Design review of a nanobody against a CENP-V/GFA domain-containing protein

The target was a CENP-V/GFA domain-containing protein from Alphaproteobacteria: MAAETTAQHSQTGGCYCGKVRYAITERPLVKGQCHCRACQYMAGGAPQYFLLVPPTGFAWTRGRPASYQRQDVPNSVTRQFCPECGTQLVTRRQDNPAIVVKVGTLDDASRFSPRVAICHAQAQPFHHVPDGVPIFDDLPPG

The starting nanobody, numbered sequentially along its chain, was: EVQLVESGGGLVQAGGSLRLSCVASGITYSLYAMAWYRQPPGNERDWVATILGGSTAYADSVKGRFTVSRDNAKNTLYLQMNSLEPEDTATYYCWDPAEEIWGQGTLVTVSS

Here is the predicted structure of the unmutated complex.
């Protein structure tokens, strides 16, 4: 087994234009894909591939994201994105301090493999879940 | 470095129960996403159950008989196995999907 400890826990990313950047310095809690309708809107119809990261292991390293929180839905999440290029970067849930990082914003996403699929009750027929990946119909609480 | 150690396996009669434990060491925070797998003699590892935050999922073959849970204060993942059948005979492994590490396994033998 290759010793890749630093690469596994140390990751960087940011928006398409480069003005907003972040670093991840701790092990992700979850590597997954979310099929909910909100994630579909944010991801152009695809499932949202994500890392769930402890808040102590996430930091903005350049620029400041804009925030959006839908006010007409109870318990809505806060979505942070680049105000210049629109890239969706992270989601923050009210009931969990961990940070939902969008895999498409990683500098190197090539080693990502989803290990769970959530909100699959809302999946479109064209969404794919890899063989052997557990499927949850709804958003896990907590 | 994270290490996972399973225990609680043994020989049990069909219809009986066992509780498996998986103790995680080296983890600095709770066991948010964890899974159990099993490997029947001479076969591939099969998924058994996953706990993810406050949710659980089970393979069809064990649904209703097995329950996964965890105790974050003890860094321990549990698998309660009830109504055991000879087909449940296997080495049981806990799996940390984020670190992609396996425990050493604990053998469960269910006699008819």

All complexes were modelled and all binding outcomes predicted, not measured.

Changing binder leucine 52 to isoleucine, in CDR2, was predicted to weaken binding greatly. The leucine had nestled among target Val30, Val116, Phe136 and Pro140, whereas the mutant could not be placed reliably. Isoleucine is similarly hydrophobic but branches nearer the backbone, suggesting that shape mattered here. The starting design remained the parent sequence.

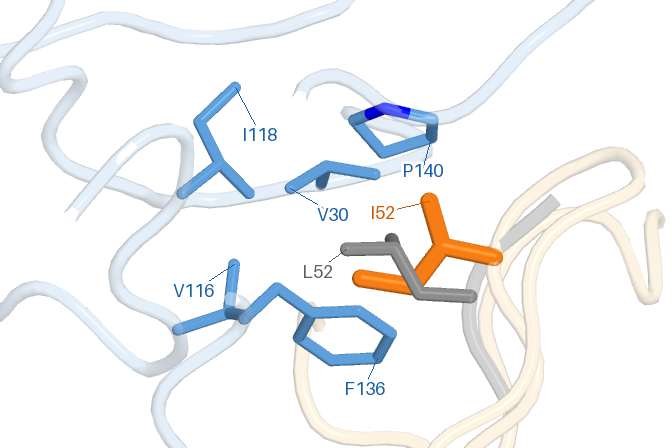
Leucine 52 to isoleucine, with the old side chain gray, the new orange, and target Val30, Val116, Ile118, Phe136 and Pro140 blue. Throughout, dashed lines are the polar contacts of just the one model drawn; the description keeps to bonds found in a majority of the models.

With binder alanine 57 changed to phenylalanine, also in CDR2, predicted binding was far weaker. Alanine had rested against target Phe136, and the mutant had no dependable pose. A ring may have been too bulky where a methyl group fitted, and Ala57 stayed.

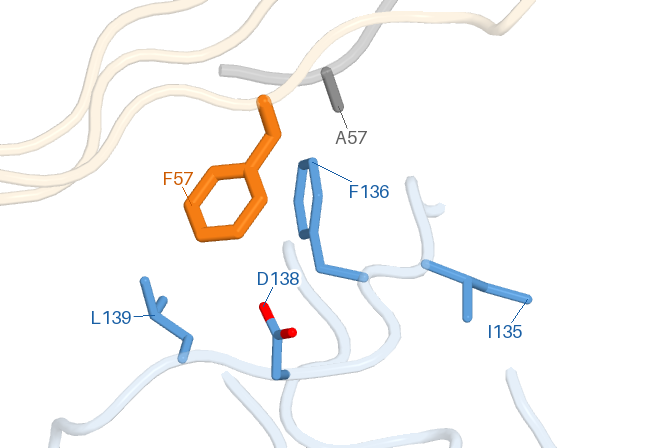
Alanine 57 to phenylalanine, beside target Ile135, Phe136, Asp138 and Leu139.

The CDR3 mutant proline 97 to glutamate outperformed the parent sequence in silico and took its place. Proline had lain against target Arg115; glutamate kept that contact and added a salt bridge, a plausible source of the gain. Binder Tyr37 also gained a hydrogen bond to that arginine, although binder Glu99 lost one to target His9.

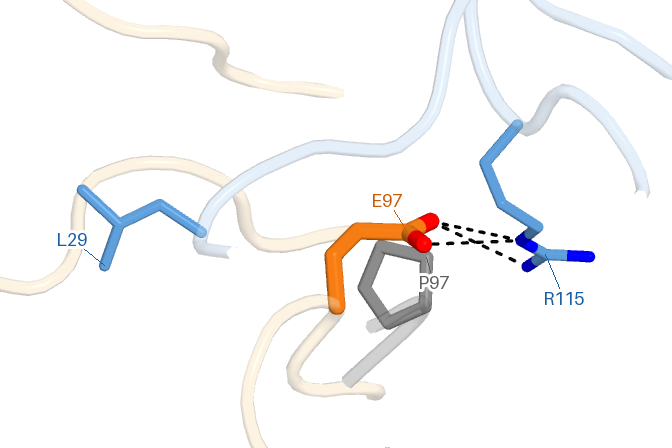
Proline 97 to glutamate, with target Leu29 and Arg115.

Together, binder serine 55 to glycine and alanine 98 to glutamine were predicted to strengthen binding, and both were carried forward. Glycine gave up most of serine's contact with target Phe136 and Pro140. In CDR3, the longer glutamine kept alanine's contact with target Leu29 and reached Arg27, hydrogen bonding to its backbone. Binder Tyr32 also gained a hydrogen bond to target Asn96. Neither replacement was tested alone.

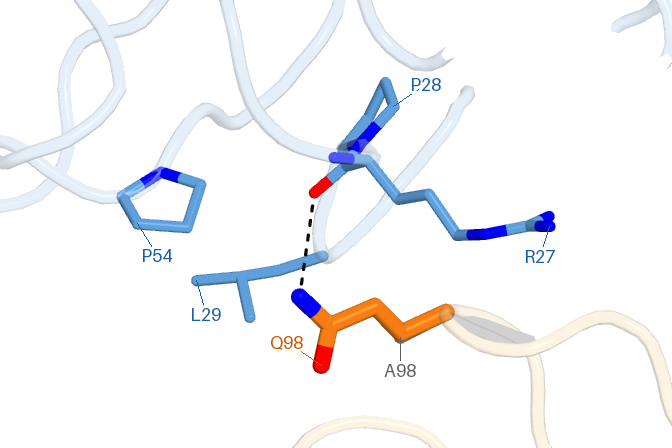
Alanine 98 to glutamine, with target Arg27, Pro28, Leu29 and Pro54.

The CDR1 mutant tyrosine 29 to valine was expected to be a much weaker binder and was dropped. Tyrosine had only grazed target Leu29 in the parent sequence, and valine made no lasting contact, so the local change explained little. The cost may have been indirect, since the newly gained hydrogen bonds from binder Tyr32 and Gln98 disappeared.

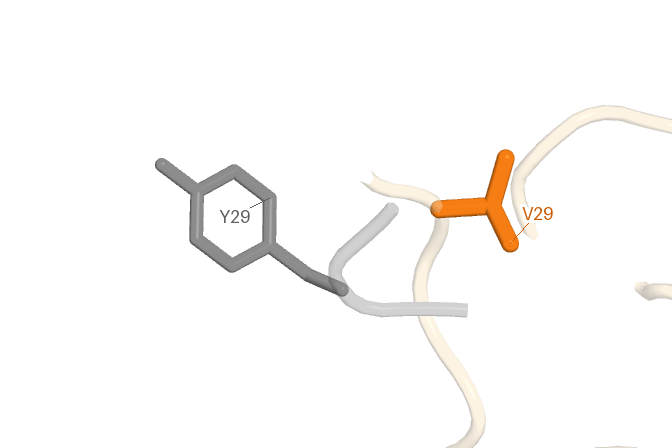
Tyrosine 29 to valine, with the old binder laid onto the new pose and no target residue near enough to draw.

Changing binder tyrosine 32 to histidine, also in CDR1, made predicted binding weaker. Tyrosine had packed against target Val30, Leu52 and Gly142 while hydrogen bonding to Asn96 and the Gly142 backbone. Histidine merely brushed target Leu29, probably lacking the reach to serve both hydrophobic and polar partners. Tyr32 was retained.

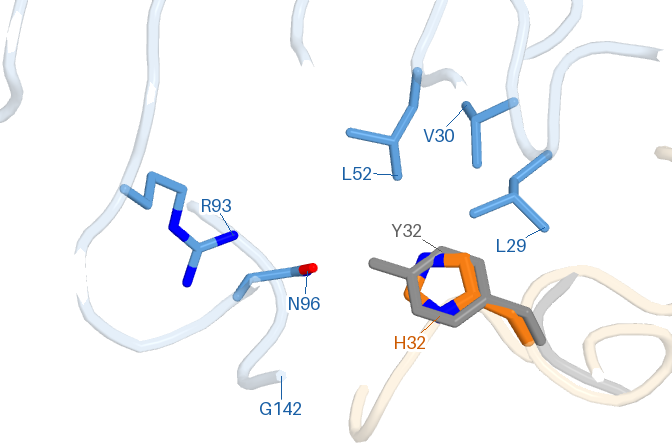
Tyrosine 32 to histidine, with target Leu29, Val30, Leu52, Arg93, Asn96 and Gly142.

A CDR1 mutant combining tyrosine 29 to methionine with alanine 33 to leucine underperformed greatly in silico and was set aside. Methionine found no steady partner. Leucine reached target Val116, where alanine had skimmed Leu29 and Val30, but binder Leu52 lost target Val30 and binder Tyr32 lost its hydrogen bond to target Gly142. Either replacement could have disturbed these contacts.

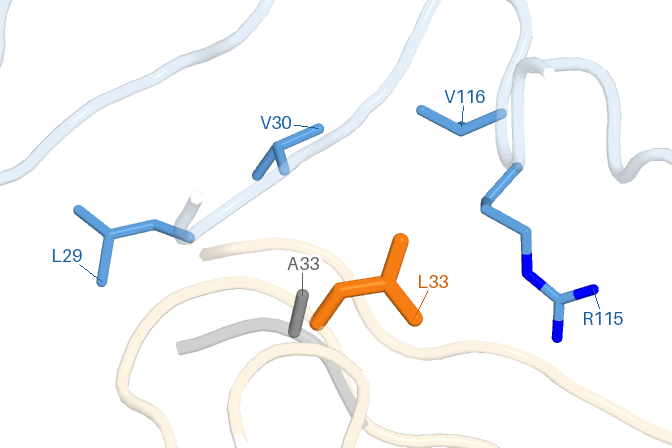
Alanine 33 to leucine, with target Leu29, Val30, Arg115 and Val116.

The binder replacements threonine 56 to alanine, glutamate 97 to phenylalanine and glutamate 99 to tyrosine were jointly predicted to strengthen binding, and all entered the parent sequence. Position 56 stayed in marginal contact with target Phe136. Phe97 gave up the salt bridge but lay against target Arg115 and Val116, while Tyr99 settled against target Arg27, which glutamate had hardly touched. Binder Tyr29 also gained packing with target Leu29, Pro54 and Pro55. Aromatic rings pair well with arginine, which may have helped, though the individual contributions were not separated.

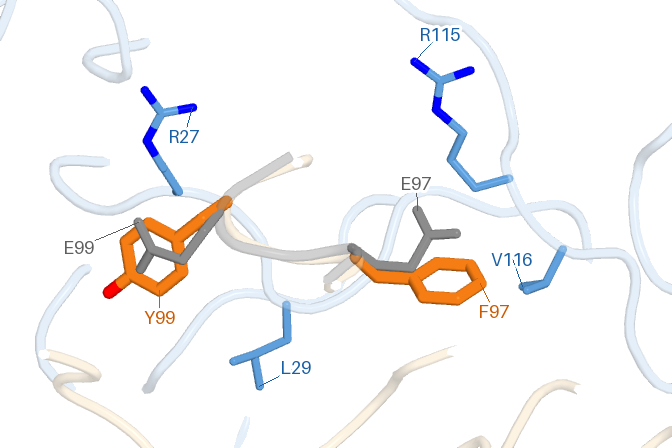
Glutamate 97 to phenylalanine and glutamate 99 to tyrosine, with target Arg27, Leu29, Arg115 and Val116.

For binder leucine 52 to phenylalanine, predicted binding was much weaker. The ring kept leucine's partners and added target Ile118, but binder Phe97 lost its packing with target Val116, as did binder Tyr32 with target Gly142. Taken with the isoleucine result, this suggested a site fitted to leucine's shape, and leucine stayed.

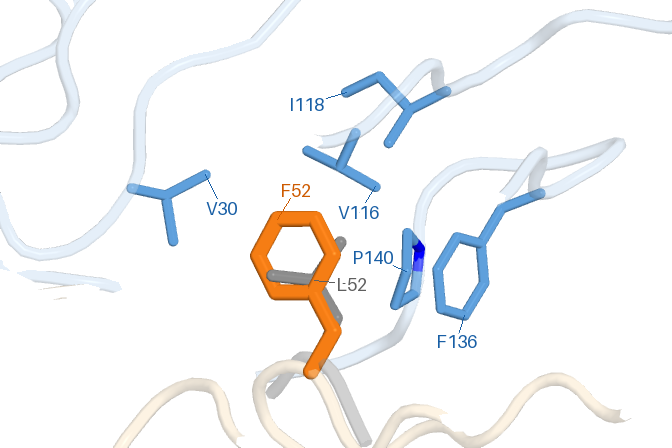
Leucine 52 to phenylalanine, among target Val30, Val116, Ile118, Phe136 and Pro140.

The mutant pairing glycine 55 to serine with tyrosine 99 to proline was expected to be a far weaker binder and was discarded. It yielded no trustworthy pose. Serine restored the starting residue near target Phe136, while proline removed the ring lying on target Arg27 and may have constrained CDR3. Their effects could not be told apart.

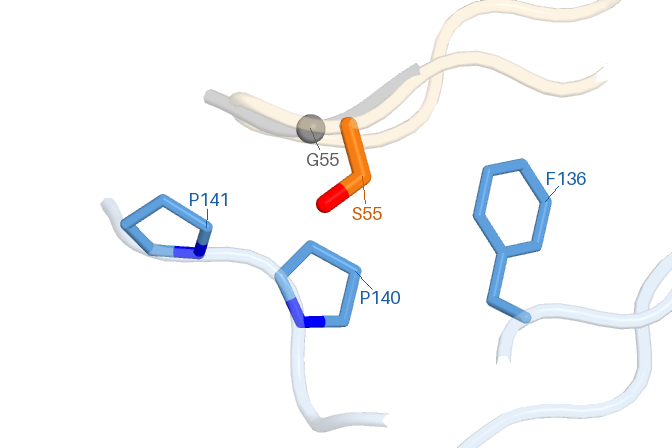
Glycine 55 to serine, with target Phe136, Pro140 and Pro141.

Combining binder tyrosine 29 to phenylalanine, alanine 57 to lysine and glutamine 98 to tyrosine was predicted to weaken binding sharply, and none was kept. In the parent sequence, Tyr29 had met target Leu29, Pro54 and Pro55, Ala57 had met target Phe136, and Gln98 had bonded to the target Arg27 backbone. Without a reliable mutant pose, the cause remained unresolved.

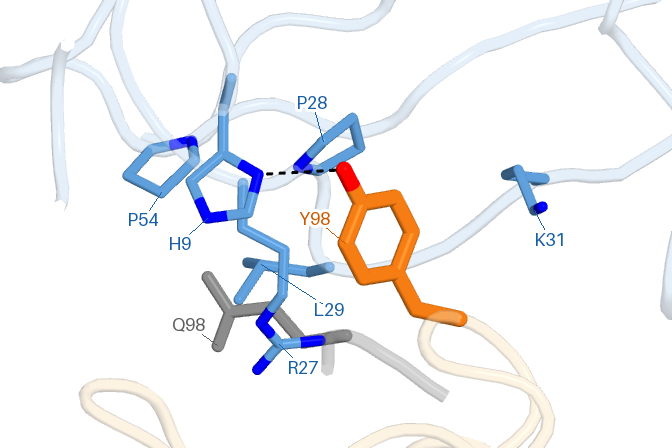
Glutamine 98 to tyrosine, with target His9, Arg27, Pro28, Leu29, Lys31 and Pro54.

The mutant carrying glycine 53 to phenylalanine, alanine 57 to serine and tryptophan 95 to phenylalanine underperformed by a wide margin in silico and was not adopted. In CDR2, Phe53 reached target Phe50, Leu52, Ile118 and Pro140, where glycine had only skimmed Pro141 and Gly142. However, the pose shifted: binder position 57 traded target Phe136 for Leu139, position 95 lost target Arg115, and binder Tyr32 lost target Val30 and its Gly142 hydrogen bond. The new packing apparently did not repay these losses.

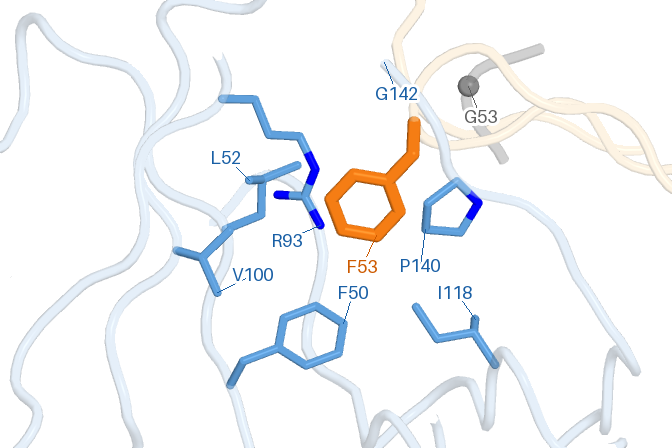
Glycine 53 to phenylalanine, with target Phe50, Leu52, Ile118, Pro140 and Gly142.

With binder phenylalanine 97 changed to tyrosine, predicted binding was stronger, and this mutant became the parent sequence. The ring kept target Arg115 and Val116 and now reached Val30, which binder Ala33 also contacted. No hydrogen bond appeared for the added hydroxyl, so a closer fit was the likelier explanation.

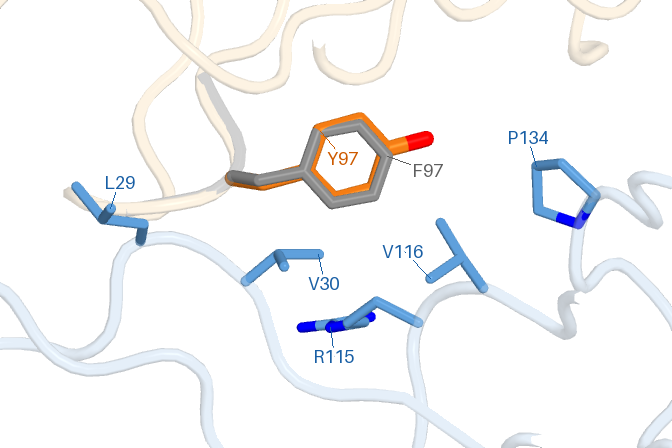
Phenylalanine 97 to tyrosine, with target Leu29, Val30, Arg115, Val116 and Pro134.

Binder tyrosine 29 to methionine together with tyrosine 97 to arginine was predicted to weaken binding greatly, so both tyrosines stayed. Tyr29 had by then hydrogen bonded to target Glu26 and rested on Pro54. The mutant could not be positioned with confidence. Arginine may have been repelled by target Arg115, but losing Tyr29 could also have accounted for the result.

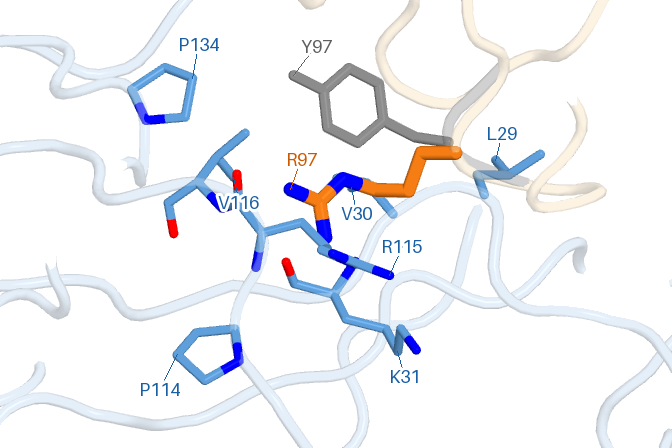
Tyrosine 97 to arginine, laid onto the earlier pose, with target Val30, Lys31, Arg115 and Val116.

The mutant glycine 53 to lysine was expected to be a weaker binder and was left behind. Lysine packed against target Gly142, which glycine had scarcely reached, while binder Tyr32 lost both its packing and its hydrogen bond there. Binder Tyr97 also lost target Val30. The long side chain may have displaced more useful interactions.

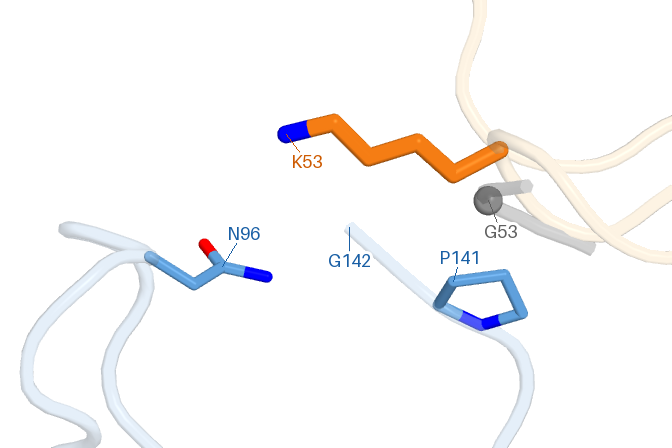
Glycine 53 to lysine, with target Asn96, Pro141 and Gly142.

A mutant with tyrosine 32 to serine, glycine 53 to glutamine and glycine 54 to histidine underperformed heavily in silico, leaving the parent sequence unchanged. Serine held none of tyrosine's contacts. Gln53 hydrogen bonded to target Asn96, and His54 touched target Pro141 and Gly142 but lacked glycine's backbone hydrogen bond to Pro141. Losing Tyr32 probably contributed, given the earlier histidine result at that position.

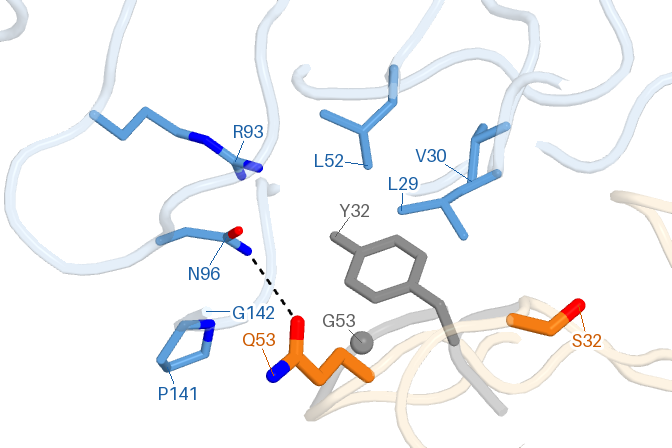
Tyrosine 32 to serine and glycine 53 to glutamine, with target Leu29, Val30, Leu52, Asn96 and Gly142.

Changing binder glycine 53 to alanine left predicted binding about the same, and glycine was kept. The methyl group took over packing against target Gly142 from binder Tyr32, which gained a hydrogen bond to target Arg93. Binder Tyr29 and Ala33 lost target Pro54 and Val30, respectively, so gains and losses seemed to balance.

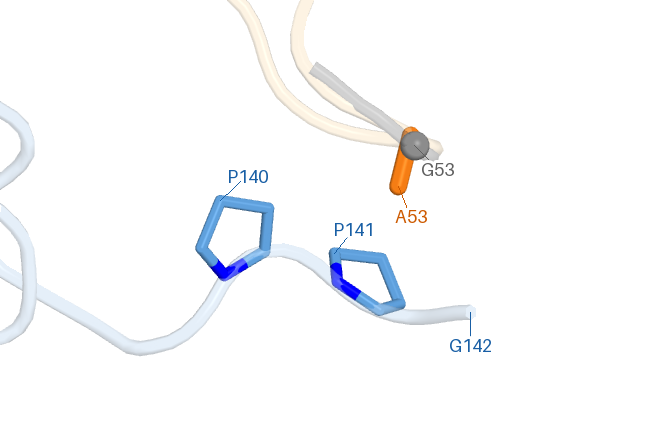
Glycine 53 to alanine, with target Pro140, Pro141 and Gly142.

The best design overall carried serine 55 to glycine, threonine 56 to alanine, proline 97 to tyrosine, alanine 98 to glutamine and glutamate 99 to tyrosine. It had a confidently modelled interface and was expected to be a much stronger binder than the starting nanobody. Its sequence was: EVQLVESGGGLVQAGGSLRLSCVASGITYSLYAMAWYRQPPGNERDWVATILGGGAAYADSVKGRFTVSRDNAKNTLYLQMNSLEPEDTATYYCWDYQYEIWGQGTLVTVSS

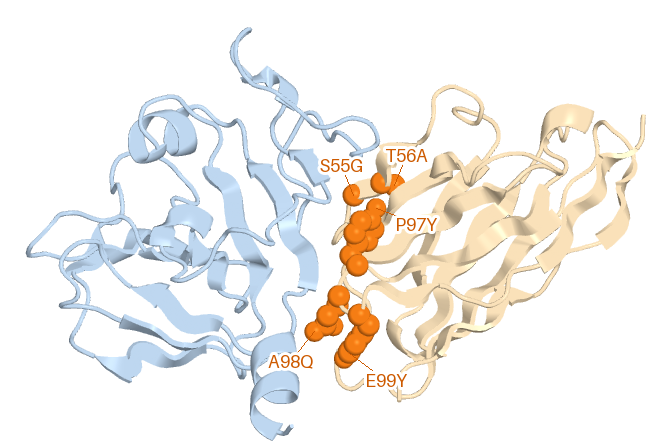
The final complex, with the target pale blue, the binder pale orange and side chains differing from the start as orange spheres.

The predictions favored preserving binder Leu52 among target Val30, Val116, Phe136 and Pro140, and binder Tyr32 between target Val30 and the Gly142 backbone. Binder Tyr29 mattered despite its variable contacts. Small residues suited binder positions 53 and 57, while binder Trp47 and Thr50 covered target Pro134 and binder Gly54 bonded to the target Pro141 backbone.

In CDR3, the predictions favored tyrosine at 97 against target Val30, Arg115 and Val116. Glutamine at 98 and tyrosine at 99 engaged target Arg27, though their support came from combined replacements. Binder Glu100, never varied, formed salt bridges with target Lys31 and Arg115. The models argued against reshaping binder Leu52, shrinking Tyr29 or Tyr32, and placing a long side chain at 53 or a bulky one at 57, and less certainly against a positive charge at 97 or proline at 99.